Mutating a minibinder against a Chloroflexota DUF433 protein

The target is a DUF433 domain-containing protein from Chloroflexota.

Target sequence: MIPAAPTITIPLHTDEEGVIRVGKSRVRLEQIIHAYYLGETPEGIVDSFPSLTTSDVYAVVAYYLANRQAVDAYVRQRDEQVEQIIHEMQSNLTPEARDLRTRLRAYKDDQKKHQ

Starting binder: SLKKVYKEVGKIGDPLLVIYEYLLEQKKKGKLPSESEFTEQDAKNVLKSKLPPDLDEDDVEDVLDEIVEYDKDDIKMLIKMLNQ

Modelled complex:
Amino acid sequence: MIPAAPTITIPLHTDEEGVIRVGKSRVRLEQIIHAYYLGETPEGIVDSFPSLTTSDVYAVVAYYLANRQAVDAYVRQRDEQVEQIIHEMQSNLTPEARDLRTRLRAYKDDQKKHQ
Amino acid sequence: SLKKVYKEVGKIGDPLLVIYEYLLEQKKKGKLPSESEFTEQDAKNVLKSKLPPDLDEDDVEDVLDEIVEYDKDDIKMLIKMLNQ
């Protein structure tokens, strides 16, 4: 017997930092969406995140398909936050860090020359 | 919190330099690992050793995963450079 107005709860919750997580896990929404962008099926995603149930992953994908624009914007914001942190680290390098990265780049270029 | 962890990671300086200094110290002790012996978890542990002990361990793991993934190819190349 199927309820007259069946509903499911989308297993997303936002922590105090504004990070959206899935189910009862620490898996972040953007981790699922990134896998989906790469063409992974919900089944493949479950295999990649064993702390999630199959129901969790299918519900998140369904939510994404119904809210593409909002979810894409959220994922972009999260990606930009990480990129900004890394960029700030690289723009304020100490002389020692800059020297190391320069020497590493030279080493990498030499490795390309030898294959 | 993730925000607090990001802030503290920013204070320790360039992650690649931190890992390089660790590896150089290991080399001086005759303990320099190969590329296959030095895992991403080892890199995270080196960085974690520089962070305050009162941070949420799960948050630390999440942030360091992102940082180590960003630098993973450079870390491998550092080990190659130190082994030459």
């Amino acid at each position: 017997m199927i309820p007259a107005a069946p509903t499911i709860t989308i297993p997303l919750h936002t922590d105090e930092e504004g990070v959206i997580r899935v189910g009862k896990s620490r898996v972040r929404l953007e981790q699922i969406i990134h896998a989906y962008y790469l063409g992974e099926t919900p089944e493949g995603i479950v295999d990649s995140f064993p702390s999630l149930t199959t129901s969790d992953v299918y519900a998140v994908v369904a939510y994404y398909l119904a809210n593409r624009q909002a979810v894409d914007a959220y994922v972009r914001q999260r990606d930009e936050q990480v990129e900004q942190i890394i960029h700030e680290m690289q723009s304020n390098l100490t002389p020692e860090a800059r020297d190391l990265r320069t020497r590493l780049r030279a080493y990498k270029d030499d490795q390309k020359k030898h294959q | 919190s993730l925000k607090k962890v990001y802030k503290e990671v920013g204070k320790i300086g360039d992650p690649l330099l931190v890992i390089y200094e660790y590896l150089l110290e290991q080399k001086k002790k005759g303990k320099l690992p190969s590329e296959s012996e030095f895992t991403e978890q080892d890199a995270k542990n080196v960085l974690k050793s520089k962070l305050p002990p009162d941070l949420d361990e799960d948050d630390v793991e999440d942030v360091l995963d992102e940082i180590v993934e960003y630098d993973k190819d450079d870390i491998k190349m550092l080990i190659k450079m130190l082994n030459q």

All structures and effects on binding here were computed, and none has been tested experimentally.

Trial 1 changed the binder's Y to N at position 6 and M to Q at position 81. With these mutations, the binder likely ranked below the parent, the best design so far. Y6, in the first helix, had rested on target I85, and M81, in the fourth, on target L104 and Y107. The variant could not be placed on the target with confidence. Putting polar amides against two hydrophobic patches plausibly hurt, though either mutation could have been responsible.

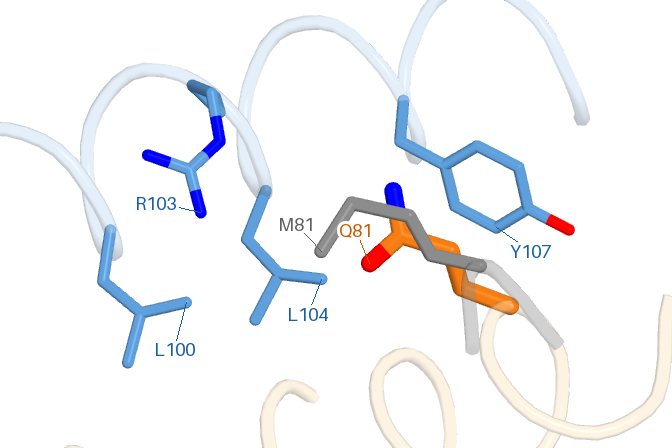
M81Q near target L100, R103, L104 and Y107, with the old side chain gray, the new one orange and target residues blue. Dashes in these pictures mark polar contacts in a single prediction; only those that persist from model to model count as bonds in the text.

Trial 2 changed L to R at position 17, in the second helix, and L to I at position 78, in the fourth. The pair yielded a looser predicted binder. R17 still touched target E96 and A97, and I78 still touched target L104, but both lost the leucines' contact with target L100. Even with a glutamate nearby, arginine formed no salt bridge to make up for the lost packing.

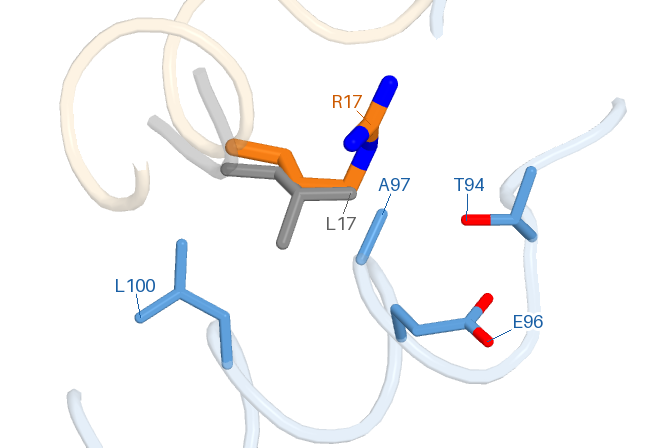
L17R beside target E96, A97 and L100.

Trial 3 changed M to A at position 77. The predicted effect on binding was neutral. Alanine kept contact with target L104 and K108 while losing Y107, so the reach of methionine seemed dispensable here. The parent was retained.

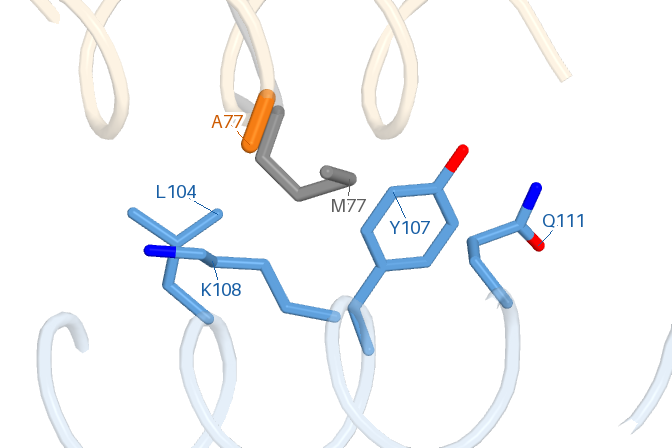
M77A facing target L104, Y107 and K108.

Trial 4 changed P to I at position 15 and Q to N at position 84. Predicted affinity came out even with the parent. Isoleucine only grazed target M89, as proline had. At the binder's tail, N84 hydrogen-bonded to target Y107 where glutamine had leaned against it, a swap that brought no evident gain. Neither mutation was kept.

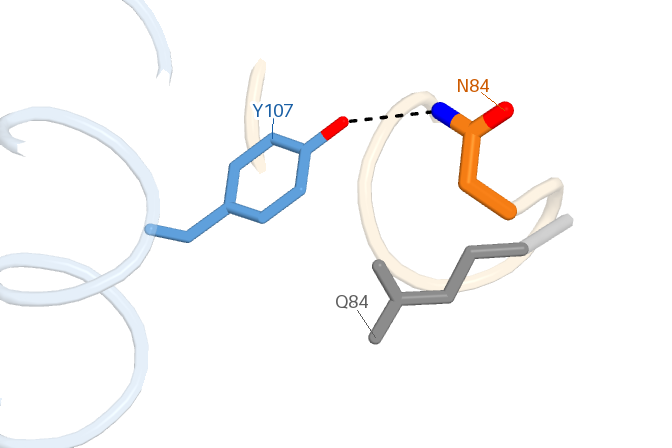
Q84N next to target Y107.

Trial 5 changed L to V at position 2, L to V at position 78 and K to R at position 80. The binder likely ranked alongside the parent, which stayed in place. Position 2 remained peripheral, and R80 lay against target Y107 as lysine had. The shorter V78 kept target L104 and lost L100, but binder L16 picked up L100, which may have compensated.

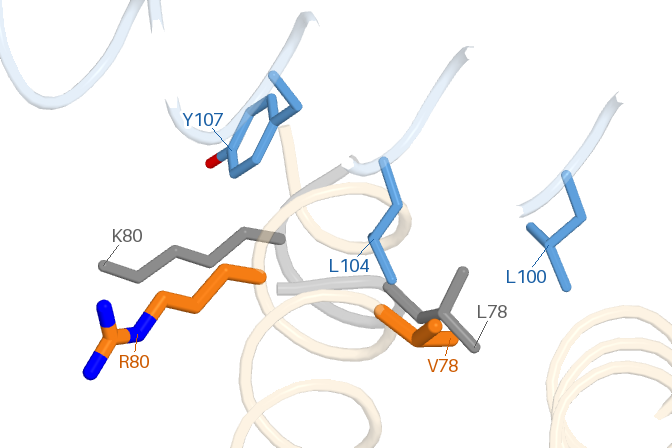
L78V and K80R with target L100, L104 and Y107.

Trial 6 changed G to E at position 10, L to F at position 17 and D to S at position 65. Together they yielded a tighter predicted binder, which became the parent. F17 covered the same target E96, A97 and L100 as leucine, perhaps more fully with its broad ring. S65, in the fourth helix, hydrogen-bonded to target R28, whereas aspartate had lacked a steady partner. Glycine had only brushed target M89, while E10 lay against target E88, an awkward pairing of like charges. Binder L78 also lost target L104. The gain could not be assigned to any one mutation.

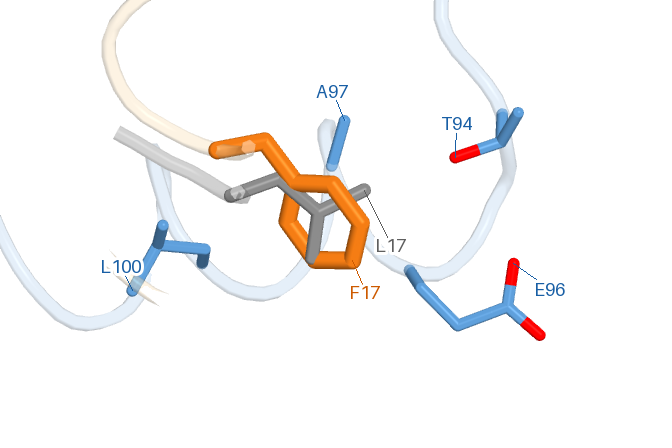
L17F against target E96, A97 and L100.

Trial 7 changed M to L at position 77. In the model this made no real difference to binding, and it was not kept. Leucine touched the same target L104, Y107 and K108, although binder D74 lost its salt bridge to K108 and binder Q84 a hydrogen bond to Y107. Like alanine earlier, it suggested a tolerant position.

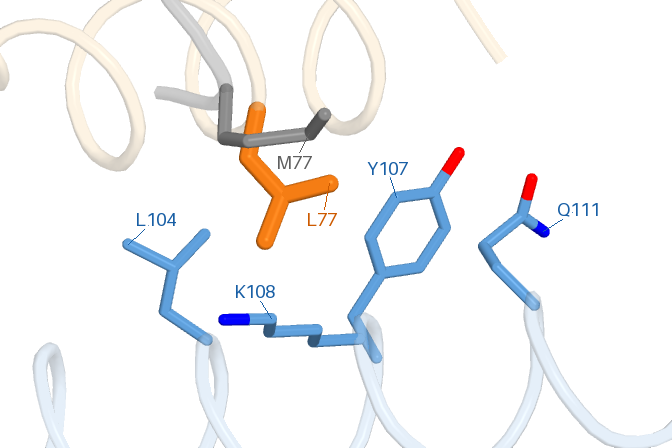
M77L with target L104, Y107 and K108.

Trial 8 changed Y to M at position 6. Computed affinity was level with the parent, so tyrosine stayed. Methionine took over the packing on target I85, suggesting that this spot needed hydrophobic bulk more than a ring or hydroxyl. Binder Q84 again lost its hydrogen bond to target Y107, at no apparent cost.

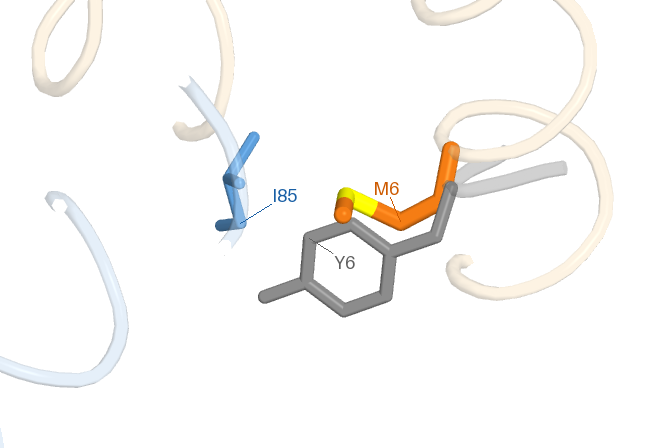
Y6M beside target I85.

Trial 9 changed L to Y at position 2 and D to Y at position 71. With both, the binder likely ranked above the parent, and it was carried forward. Position 2 gave up packing on target E17 for a glancing touch of target I85. In the fourth helix, D71 had hardly reached target R101, but Y71 packed on target I86 and hydrogen-bonded to Q90 and R101. Tyrosine suits such a mixed surface, offering a ring to the hydrophobic part and a hydroxyl to the polar part. Binder L78 also made contact with target L100 and L104 again, while binder Q84 lost its hydrogen bond. Y71 looked like the main contributor, but was never tried alone.

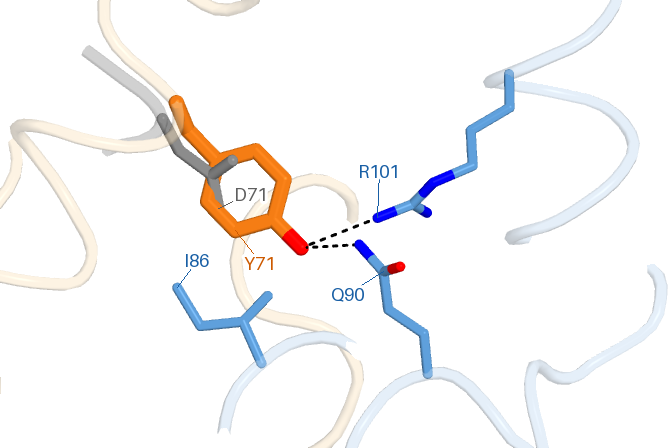
D71Y among target I86, Q90 and R101.

Trial 10 changed Y to E at position 70 and M to L at position 81. The result was a much looser predicted binder. Y70 had spanned target E83 and I86, whereas glutamate touched only I86 and brought negative charge to an already acidic neighborhood. L81 kept target Y107 but lost L104, perhaps because leucine has less reach than methionine. Binder S65 also lost its hydrogen bond to target R28, and a new salt bridge from binder D59 to target R26 did not rescue the design.

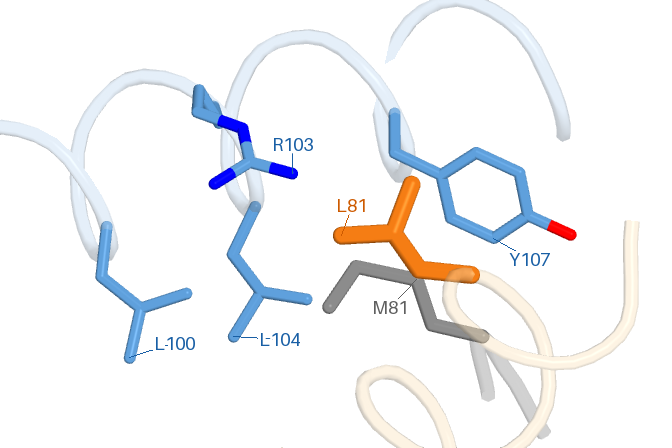
M81L near target L100, L104 and Y107.

Trial 11 changed E to F at position 69. The predicted effect on binding was favorable, and this variant became the parent. Glutamate had formed a salt bridge with target R28, while phenylalanine packed on target H34. Binder D62, S65 and E66 already engaged R28, so the bridge was plausibly expendable and an aromatic contact with the histidine worth more.

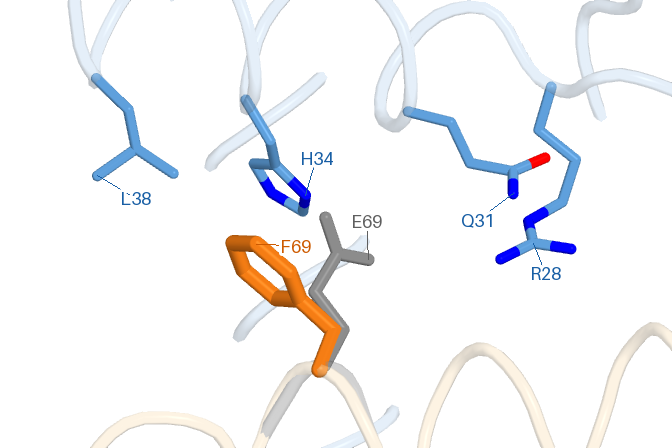
E69F with target R28, Q31, H34 and L38.

Trial 12 changed I to R at position 67, M to L at position 81 and Q to W at position 84. Predicted affinity fell far behind the parent. R67 pressed on target I86, which isoleucine had only grazed, putting a charged side chain against a hydrophobic one. L81 again lost target L104, and W84 found no stable partner in place of target Y107. Binder Y6 and P15 came off target M89, and the salt bridge to target R26 passed from binder D58 to D59. Such scattered changes suggested a shift in how the binder sat, with no single clear cause.

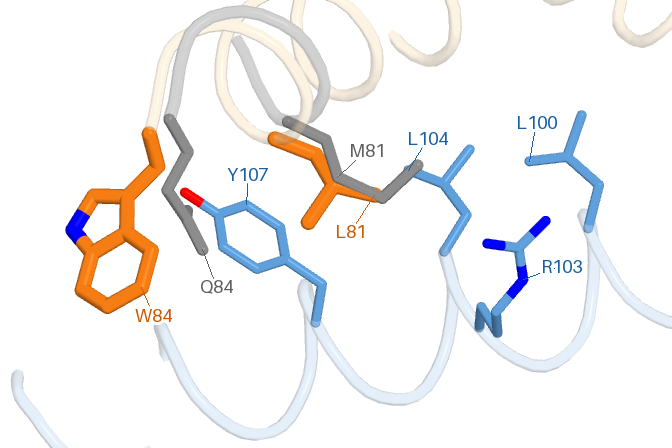
M81L and Q84W near target L104 and Y107.

Trial 13 changed D to E at position 62 and E to R at position 66, both in the fourth helix. The binder likely ranked far below the parent. D62 had formed salt bridges with target R21, R26 and R28, and the longer glutamate missed R28. E66 had packed on target R28 and V82 and paired with R78, despite lying near target E30. R66 kept V82 but set its positive charge beside R78. This arginine-rich patch appeared to need well-placed acids.

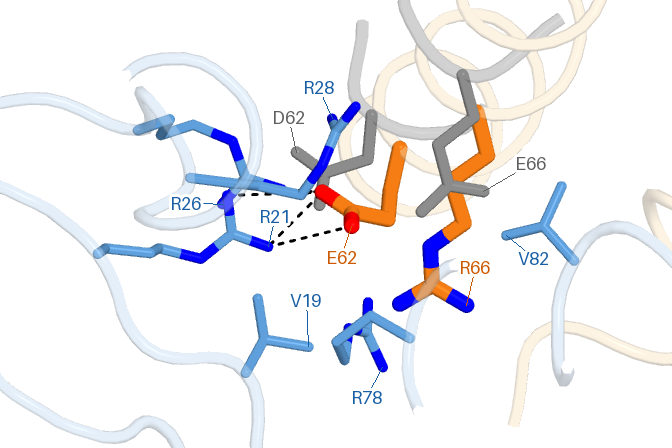
D62E and E66R among target R21, R26, R28, R78 and V82.

Trial 14 changed S to N at position 65, E to Q at position 66 and M to Y at position 77. These yielded a looser binder in the prediction. N65 only skimmed target R28 and Q31, without serine's hydrogen bond. Q66 preserved the packing on target R28 and V82 but, being neutral, could not form the salt bridge to R78. Y77 kept target Y107 and K108 and traded L104 for Q111. Binder Y2 gained a hydrogen bond to target R21, but the losses together presumably outweighed it.

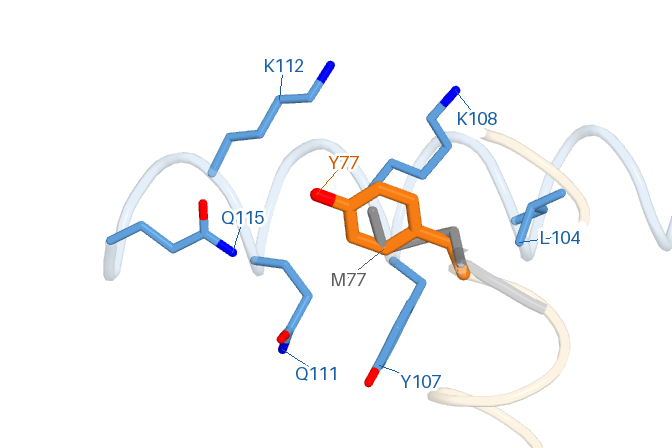
M77Y with target L104, Y107, K108 and Q111.

Trial 15 changed D to Y at position 62. The modeled effect on binding was strongly unfavorable. Tyrosine lay against target R28 and hydrogen-bonded to R78, but the salt bridges to R21, R26 and R28 were gone. Binder S65 lost its bond to R28, and binder Y6 and E10 left target M89. This single mutation pointed to the compact, charged D62 as an anchor.

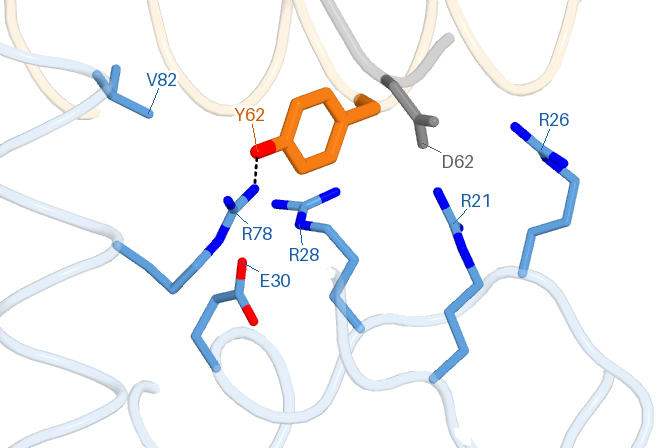
D62Y surrounded by target R21, R26, R28 and R78.

Trial 16 changed E to K at position 66. Computed affinity came out far behind the parent. Lysine kept only target V82, losing R28 and the salt bridge to R78. Binder D62 lost target R21, and binder Y6 and E10 lost target M89, while the binder's N-terminus found new contacts with target E17 and R78. Every replacement of E66 removed its charge pairing and appeared in a poorer design, so the target's arginines seemed to matter more here than its nearby E30.

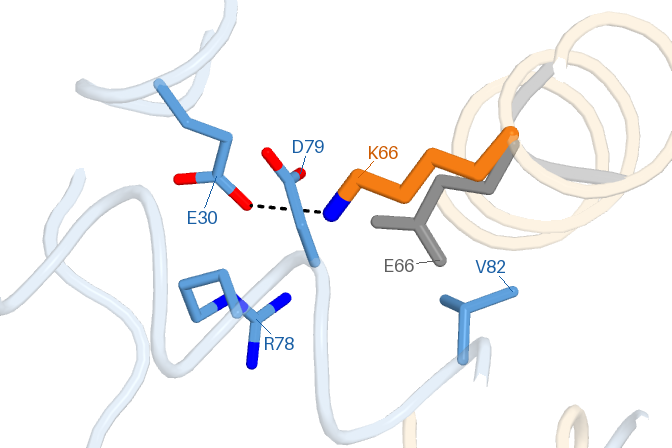
E66K near target E30, R78 and V82, with the old binder laid onto the new pose.

Trial 17 changed F to S at position 69 and M to L at position 81. With these, the binder likely ranked below the parent. The small serine hardly reached target H34, and L81 once more held target Y107 without L104. Both mutations removed packing, and their separate costs remained unknown.

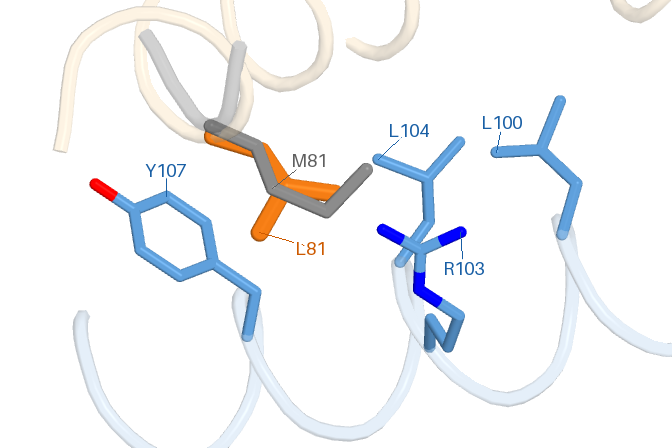
M81L beside target R103, L104 and Y107.

The best design overall was the one from trial 11, predicted to bind far better than the start and with a confidently modeled interface. It carried L to Y at position 2, G to E at 10, L to F at 17, D to S at 65, E to F at 69 and D to Y at 71.

Final binder: SYKKVYKEVEKIGDPLFVIYEYLLEQKKKGKLPSESEFTEQDAKNVLKSKLPPDLDEDDVEDVLSEIVFYYKDDIKMLIKMLNQ

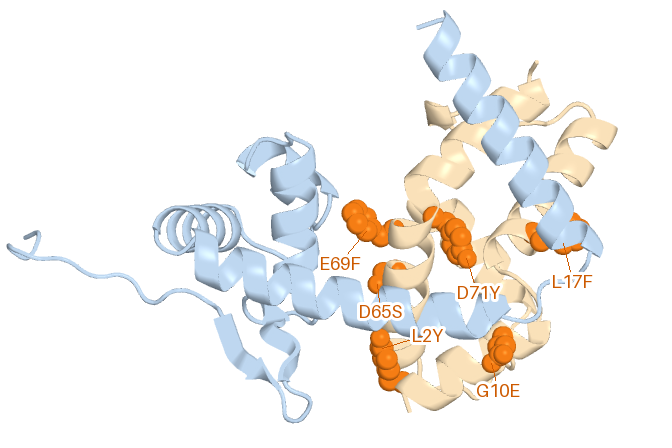
The final complex, with the target pale blue, the binder pale orange and side chains that differ from the start as orange spheres.

For this target, the predictions favor an acidic anchor flanked by hydrophobic packing. Binder D62 and E66 should face the target's R21, R26, R28 and R78, supported by D58 and S65. Further along that helix, they favor aromatics: F69 on target H34, Y70 on E83 and I86, and Y71 between I86, Q90 and R101. The target's L100, L104 and Y107 are best covered by nonpolar side chains such as binder F17, L78 and M81, with D14 and D74 pairing with target R101 and K108. Binder position 6 accepted tyrosine or methionine against target I85, and position 77 accepted alanine, leucine or methionine.

The predictions argue most clearly against a positive charge at binder position 66 or a bulky neutral residue at 62. Polar or charged replacements at 6, 17, 67, 69, 70 and 81, and leucine at 81, also look risky, although they were only tried alongside other mutations.